How does a binder grip a surface that offers few polar handles? The site on this bacterial rhodanese domain-containing protein consists of helices and loops rich in alanine and glycine, with an arginine, a glutamine and a histidine among them. The binder is a nanobody, numbered sequentially along its chain, as is the target. All structures and effects here are computed from a model's assessment of the interface, not measured.

Target: MVARKTIDELLAQARAGLVRVGPHEARDAIRGGALLIDIRSESQRAADGIVPDAIWFARNVLEWRCDPSCEARDDRVGGLERRLIVMCDAGYQSSLGAATLQQLGFASATDLVGGFQAWRAAGLQVAALVETSETR

Starting nanobody: EVQLVESGGGLVQAGGSLRLSCVASGISISKYGYAWYRQPPGNERDWVATIFQDLEFYADSVKGRFTVSRDNAKNTLYLQMNSLEPEDTATYYCWDGYRKIWGQGTLVTVSS

Co-folded model of the target and the binder:
Amino acid sequence: MVARKTIDELLAQARAGLVRVGPHEARDAIRGGALLIDIRSESQRAADGIVPDAIWFARNVLEWRCDPSCEARDDRVGGLERRLIVMCDAGYQSSLGAATLQQLGFASATDLVGGFQAWRAAGLQVAALVETSETR
Amino acid sequence: EVQLVESGGGLVQAGGSLRLSCVASGISISKYGYAWYRQPPGNERDWVATIFQDLEFYADSVKGRFTVSRDNAKNTLYLQMNSLEPEDTATYYCWDGYRKIWGQGTLVTVSS
């Protein structure tokens, strides 16, 4: 029988290497050059809106869109020194994603505490998906 | 109709304390995130604190002095303000991030 870990144990492992940021910290970091990456589903974005300054990579492709060795890499990601802030809906799966980005060499990668919902609760800018300028 | 009504403001001397309340009607506060903002006289609204689930976020200027909380049974948000300074003088608003609505505000004046 293979020893198992709970999802809470996996989250704790991921978060041990992260310097996680709250909504206003993330906004300030973006103003200083960090990249906010929205990994929420299309249905979540359609229902609740988006952060205009974020780029979108669906969670299932995040690593391939960021890894410098991949043909699918998005130029907006920049180099390995860039601070990447991963945002999911409530701040759970983004911790797993950010930890994996650190393994890809993004030493400053982290995630947004509380995700999109905390960002919206903080009163920071959101927009409707159909009005976004973001192109994938 | 969803409404947020702040109360508890008033005149207080520097070093004193106040607790602000924001009573929600027409919606349960248990599901969503909420923020406190303040608007000093003649200035823009500044973020003070946010509560979402069990997470609390604070502006640097109020950390250690202010505490945001909620009582789901009373459908009420609170802002406990300790060690008040004259710079804390402002109209305080609560904000519902999901519905994008503001309360009417409650004035806090901190005398030196």

Each design edits the nanobody and is compared with the best design so far, initially the starting sequence.

What does p.Tyr98Lys do in CDR3?

Prediction: The design ranks lower. Like the tyrosine, lysine lies against target Arg120, but it brings a positive charge close to another. It forms a salt bridge with target Asp48, while binder Ala35 loses target Ala122. The new ion pair apparently fails to offset the other changes.

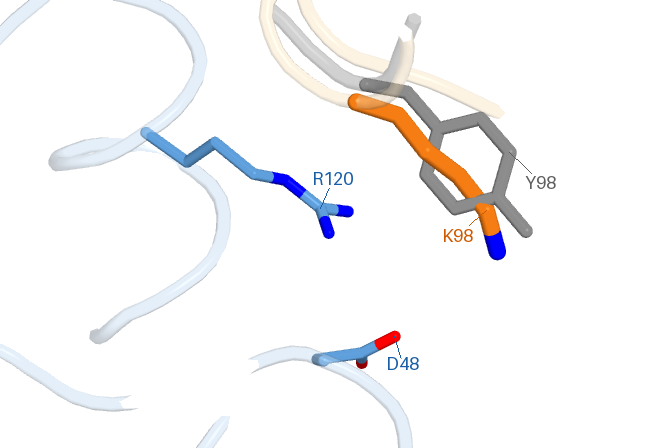
p.Tyr98Lys with target Asp48 and Arg120, showing the old side chain in gray, the new in orange and target residues in blue. These views use one predicted model apiece and draw its polar contacts as dashes; the text follows the consensus of the predictions, so the two can differ.

What follows from p.Thr50Asn in CDR2 with p.Gly97Arg in CDR3?

Prediction: The pair is highly damaging, and the model cannot place the binder reliably. Thr50 normally rests on target Ala121 and Ala122, and Gly97 grazes Arg120 and Ala121. Asparagine may be too polar for the alanines, or arginine too bulky and positive beside Arg120.

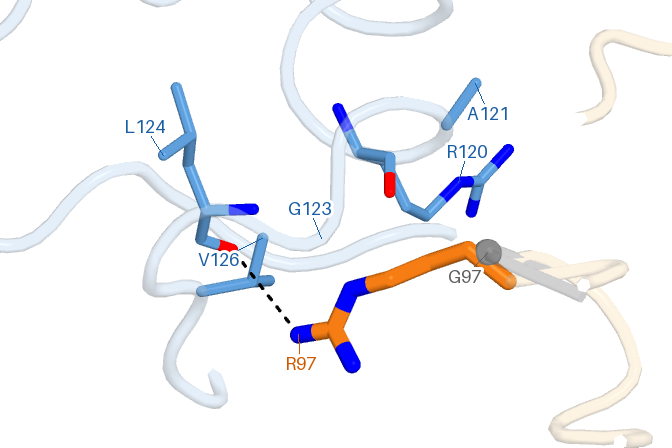
p.Gly97Arg with target Arg120, Ala121, Gly123, Leu124 and Val126.

How does p.Gly33Met in CDR1 fare alongside p.Trp95Thr in CDR3?

Prediction: This design ranks far lower, with no dependable binding arrangement. Gly33 lies just within reach of target Ala121, and Trp95 covers target Gly123. Methionine could crowd the helix, while threonine gives up a flat ring; their effects cannot be separated.

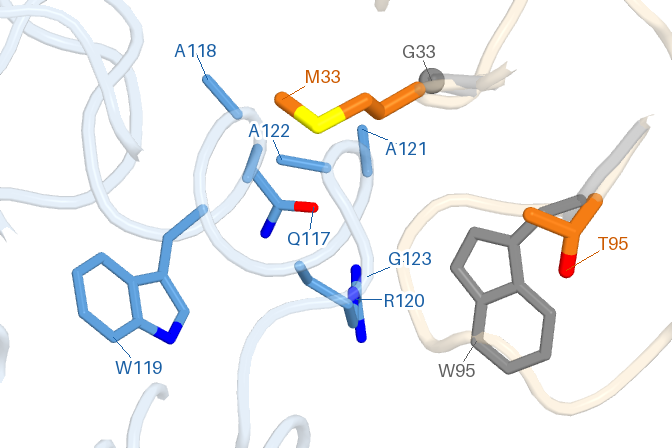
p.Gly33Met and p.Trp95Thr, overlaid on the earlier pose, with target Gln117 through Gly123.

What happens with p.Phe52Leu in CDR2?

Prediction: The edit is strongly damaging. Phenylalanine spans target Gly114, Gln117 and Ala118, whereas leucine no longer reaches Gly114. Both side chains are hydrophobic, so ring size and shape probably matter here.

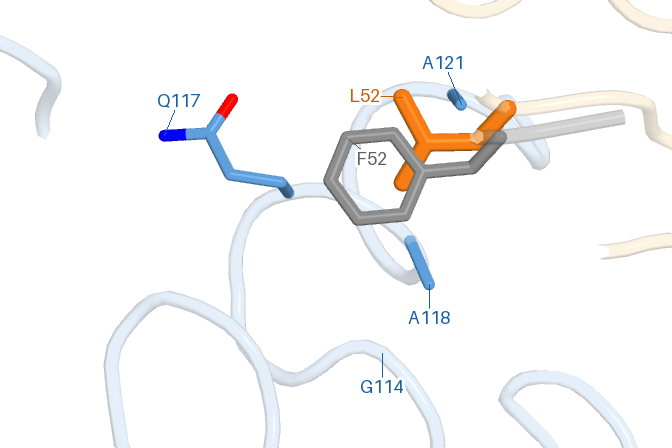
p.Phe52Leu with target Gly114, Gln117, Ala118 and Ala121.

What is the effect of p.Leu55Lys in CDR2?

Prediction: The ranking falls sharply. Both residues contact target Val113, so the contacts alone do not explain the drop. Leucine's branched hydrocarbon plausibly suits valine better than a flexible, charged chain does.

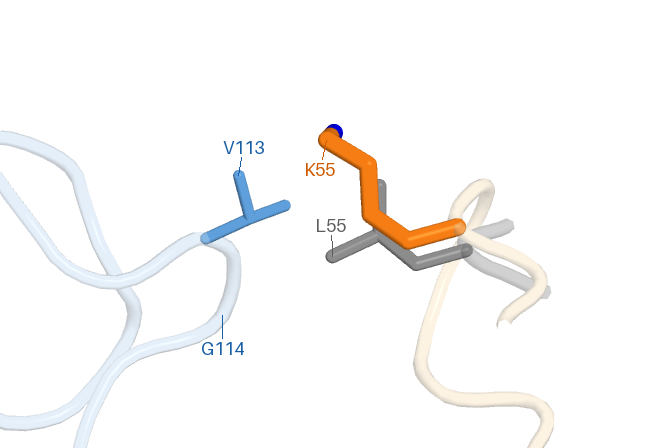
p.Leu55Lys with target Val113 and Gly114.

How do p.Ala35Glu in CDR1 and p.Phe52Ile in CDR2 perform together?

Prediction: They are very damaging, leaving the binder's position uncertain. Ala35 normally meets target Ala122, where glutamate may bury an unpaired charge. Isoleucine also removes the ring over target Gly114, Gln117 and Ala118.

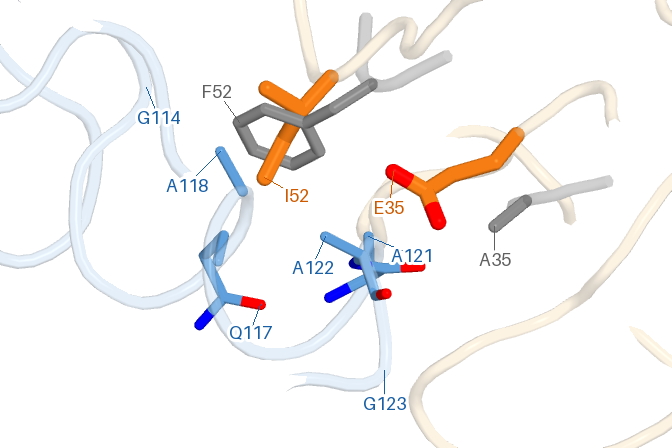
p.Ala35Glu and p.Phe52Ile with target Gly114, Gln117, Ala118 and Ala121 through Gly123.

What if p.Phe52Ile is paired with p.Gly97Glu?

Prediction: The design ranks much lower. The binder sits differently, with Ile52 keeping the phenylalanine's partners and adding target Ala90. Glu97, replacing a glycine that hardly meets the target, touches Gln117 and forms a salt bridge with Arg120. Extra contacts in a shifted pose need not mean a better fit.

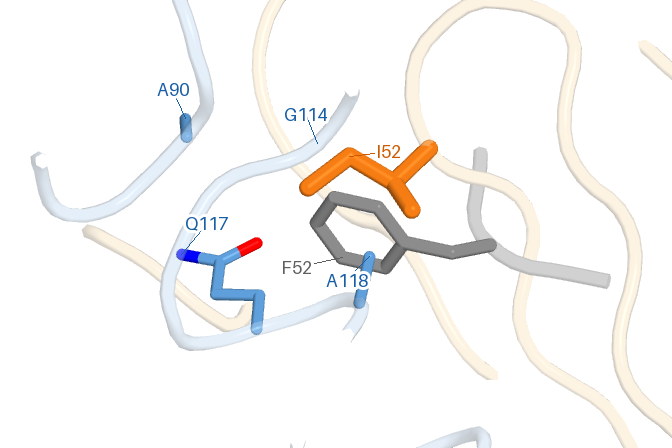
p.Phe52Ile with target Ala90, Gly114, Gln117 and Ala118.

What comes of combining p.Phe52Leu and p.Tyr98Thr?

Prediction: The combination is severely damaging. Leu52 again misses target Gly114, and the short Thr98 only brushes Arg120, against which tyrosine rests. Since p.Phe52Leu is very costly alone, threonine's share is unclear.

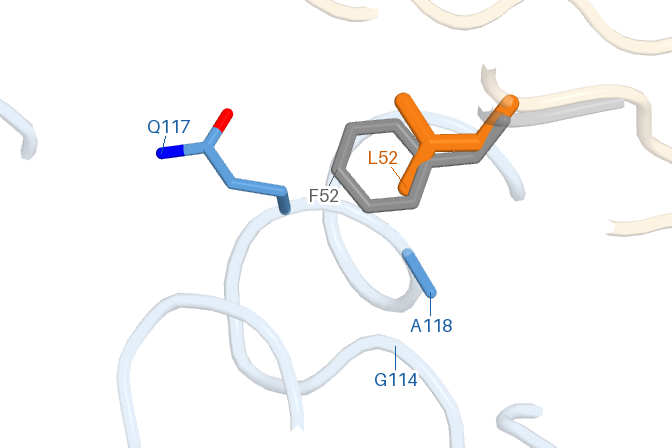
p.Phe52Leu with target Gly114, Gln117 and Ala118.

Where do p.Glu56Leu in CDR2 and p.Trp95His in CDR3 leave the design?

Prediction: It ranks higher and becomes the best design so far, so both edits carry forward. Neither residue at 56 contacts the target consistently, and histidine meets target Gly123 more lightly than tryptophan. Binder Phe52 now reaches target Ala121, suggesting a small resettling, but the contacts do not reveal which edit helps.

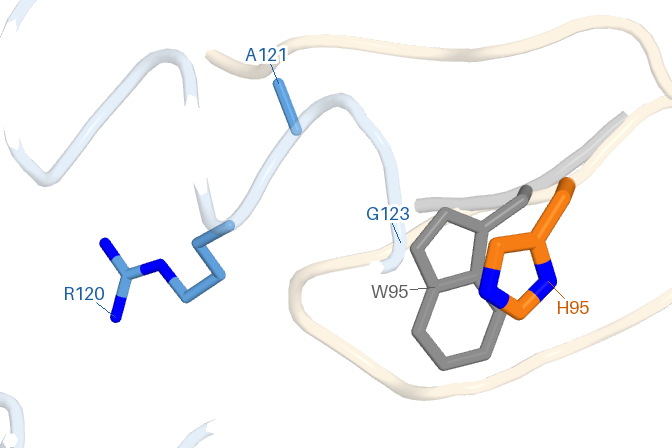
p.Trp95His with target Arg120, Ala121 and Gly123.

What results from p.Ala35Met with p.Phe57His in CDR2?

Prediction: The pair is highly damaging, and no reliable pose emerges. Phe57 normally covers target Gly22, Pro23, Val113 and Ala118, a nonpolar patch that may suit histidine poorly. Methionine may also overfill Ala35's place against target Ala122.

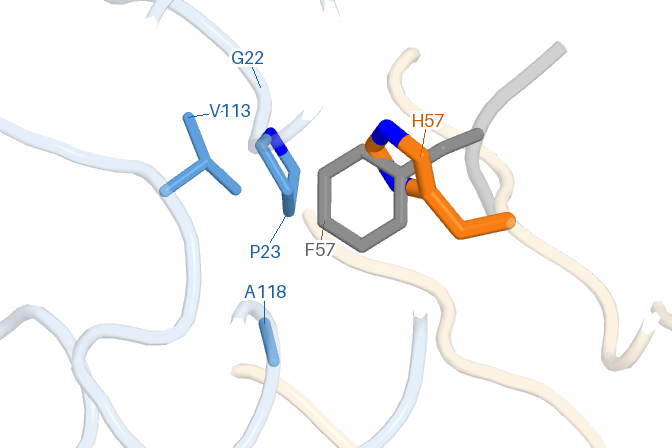
p.Phe57His with target Gly22, Pro23, Val113 and Ala118.

How does p.Leu55Val fare with p.Tyr98Glu?

Prediction: This design ranks far lower. Glu98 keeps tyrosine's contact with target Arg120 and adds a salt bridge to it, and binder Phe52 picks up target Gly114. The shorter Val55, however, scarcely reaches target Val113. Lost packing there or the missing tyrosine ring may outweigh the charge pairing.

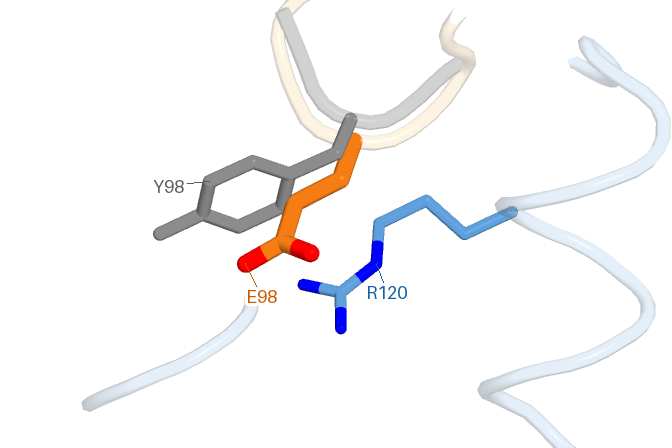
p.Tyr98Glu with target Arg120.

What do p.Phe52Trp and p.Tyr98Lys do together?

Prediction: They are advantageous, and both join the best design so far. Tryptophan keeps target Gln117, Ala118 and Ala121 and extends to Ala90 and Gly114. Lys98 lies against target Arg120 despite their like charges. Because p.Tyr98Lys alone ranks lower on the starting sequence, the larger ring is the likelier source of the gain, though it is never tested alone.

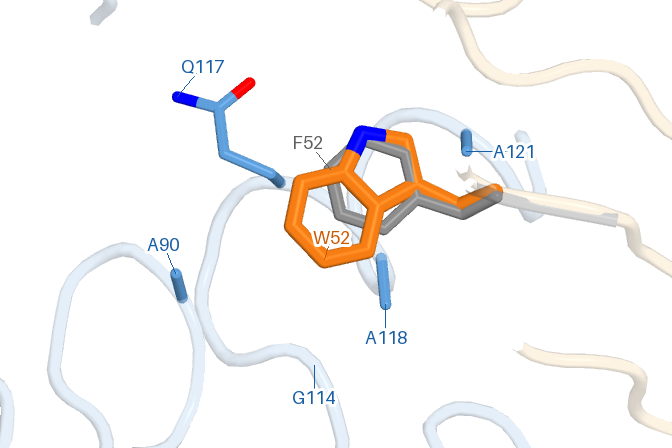
p.Phe52Trp with target Ala90, Gly114, Gln117, Ala118 and Ala121.

What is the effect of p.Gly97Ala and p.Lys100Ser, both in CDR3?

Prediction: The ranking drops steeply. Ala97 keeps glycine's light contact with target Arg120 and Gly123 and also grazes Ala121. Ser100 loses lysine's faint contact with target Val126, and binder Ala35 leaves target Ala122. Even an added methyl might displace a close-fitting loop, but the shorter serine could also be responsible.

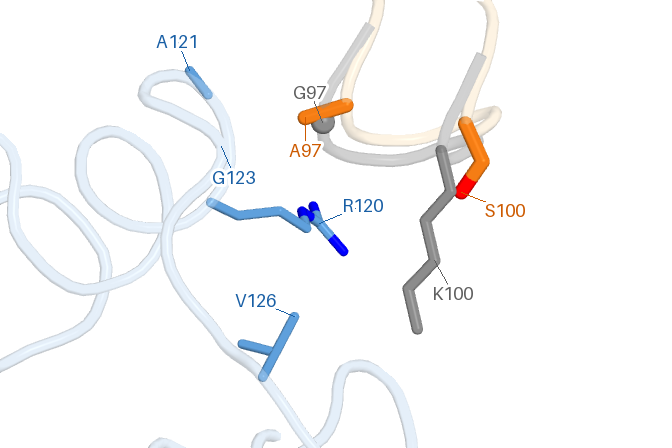
p.Gly97Ala and p.Lys100Ser with target Arg120, Ala121, Gly123 and Val126.

What about p.Ile51Leu and p.Phe57Glu, both in CDR2?

Prediction: Together they are strongly damaging. Leu51 gives up isoleucine's marginal contact with target Ala121. Glu57 retains target Gly22 and Pro23, loses Val113 and Ala118, and approaches the like-charged Glu25. Lost nonpolar cover and repulsion are plausible causes.

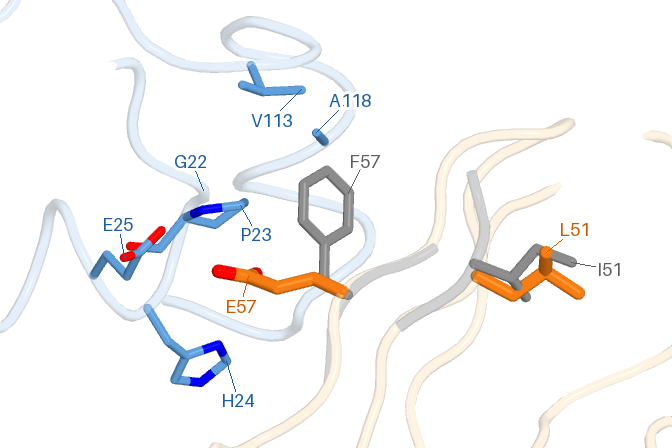
p.Ile51Leu and p.Phe57Glu with target Gly22 through Glu25, Val113 and Ala118.

How does the design respond to p.Ala35Trp with p.Trp52Ser?

Prediction: It ranks much lower and has no trustworthy pose. Serine removes the broad ring over target Ala90, Gly114, Gln117, Ala118 and Ala121, while tryptophan at 35 probably crowds target Ala122. Either could disrupt the fit.

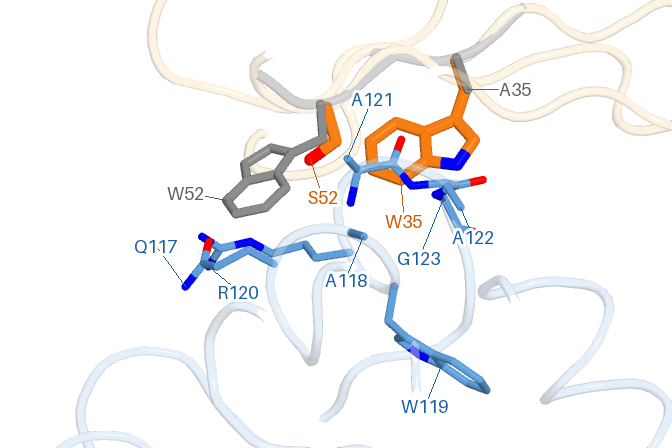
p.Ala35Trp and p.Trp52Ser, overlaid on the earlier pose, with target Gln117 through Gly123.

What does p.Tyr34Ala do in CDR1?

Prediction: The edit is advantageous and is kept. Both residues only skim target Ala121, but binder His95 now settles onto target Gly123, and binder Lys100 hydrogen-bonds to the backbone of target Val126. The benefit seems indirect, perhaps because removing the ring lets CDR3 adjust.

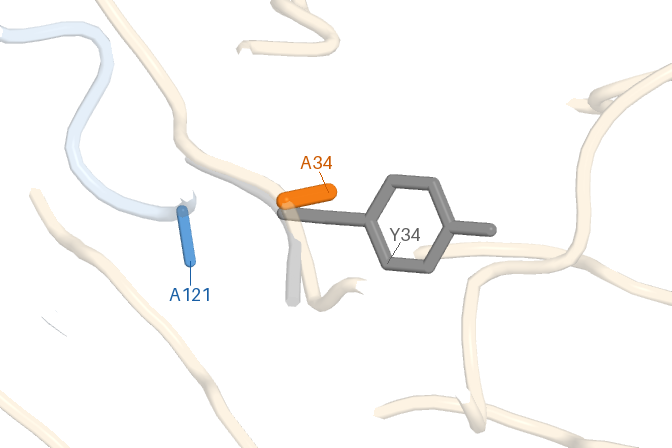
p.Tyr34Ala with target Ala121.

This last design is the best overall. With p.Tyr34Ala, p.Phe52Trp, p.Glu56Leu, p.Trp95His and p.Tyr98Lys, it ranks far higher than the start, and its interface is predicted with confidence.

Final nanobody: EVQLVESGGGLVQAGGSLRLSCVASGISISKYGAAWYRQPPGNERDWVATIWQDLLFYADSVKGRFTVSRDNAKNTLYLQMNSLEPEDTATYYCHDGKRKIWGQGTLVTVSS

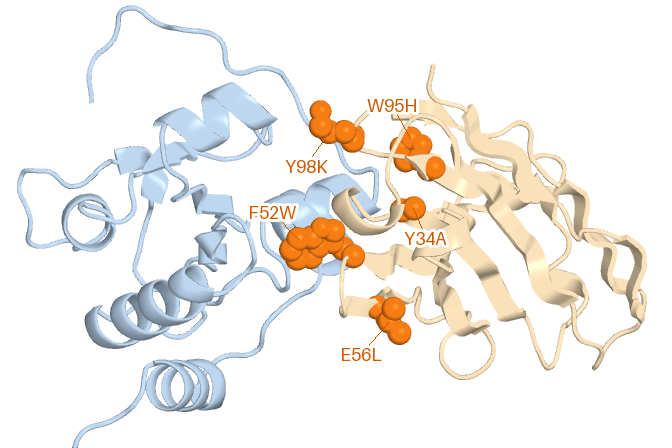
The final complex, with the target in pale blue, the binder in pale orange and side chains that differ from the start as orange spheres.

For this target, the predictions favor broad nonpolar cover from CDR2: a large aromatic at binder position 52 over target Gly114, Gln117 and Ala118, leucine at 55 against Val113, and phenylalanine at 57 across Gly22, Pro23, Val113 and Ala118. Near target Ala121 and Ala122, they favor small binder residues: Gly33, Ala34, Ala35, Thr50 and Gly97, although only position 34 is tested alone.

Around this core, binder His95 meets target Gly123, and framework Trp47 rests on His24. Framework Tyr37 and CDR3 Lys100 hydrogen-bond to the target backbone at Ala122 and Val126, respectively. Binder Lys98 is tolerated beside Arg120 in the final combination, with no sign that it helps by itself.

The predictions argue against shrinking the ring at 52, putting polar or charged groups at 55 or 57, and enlarging 35 or 97. Salt bridges to target Arg120 or Asp48 appear only in lower-ranking designs, so close nonpolar fit looks like the better priority.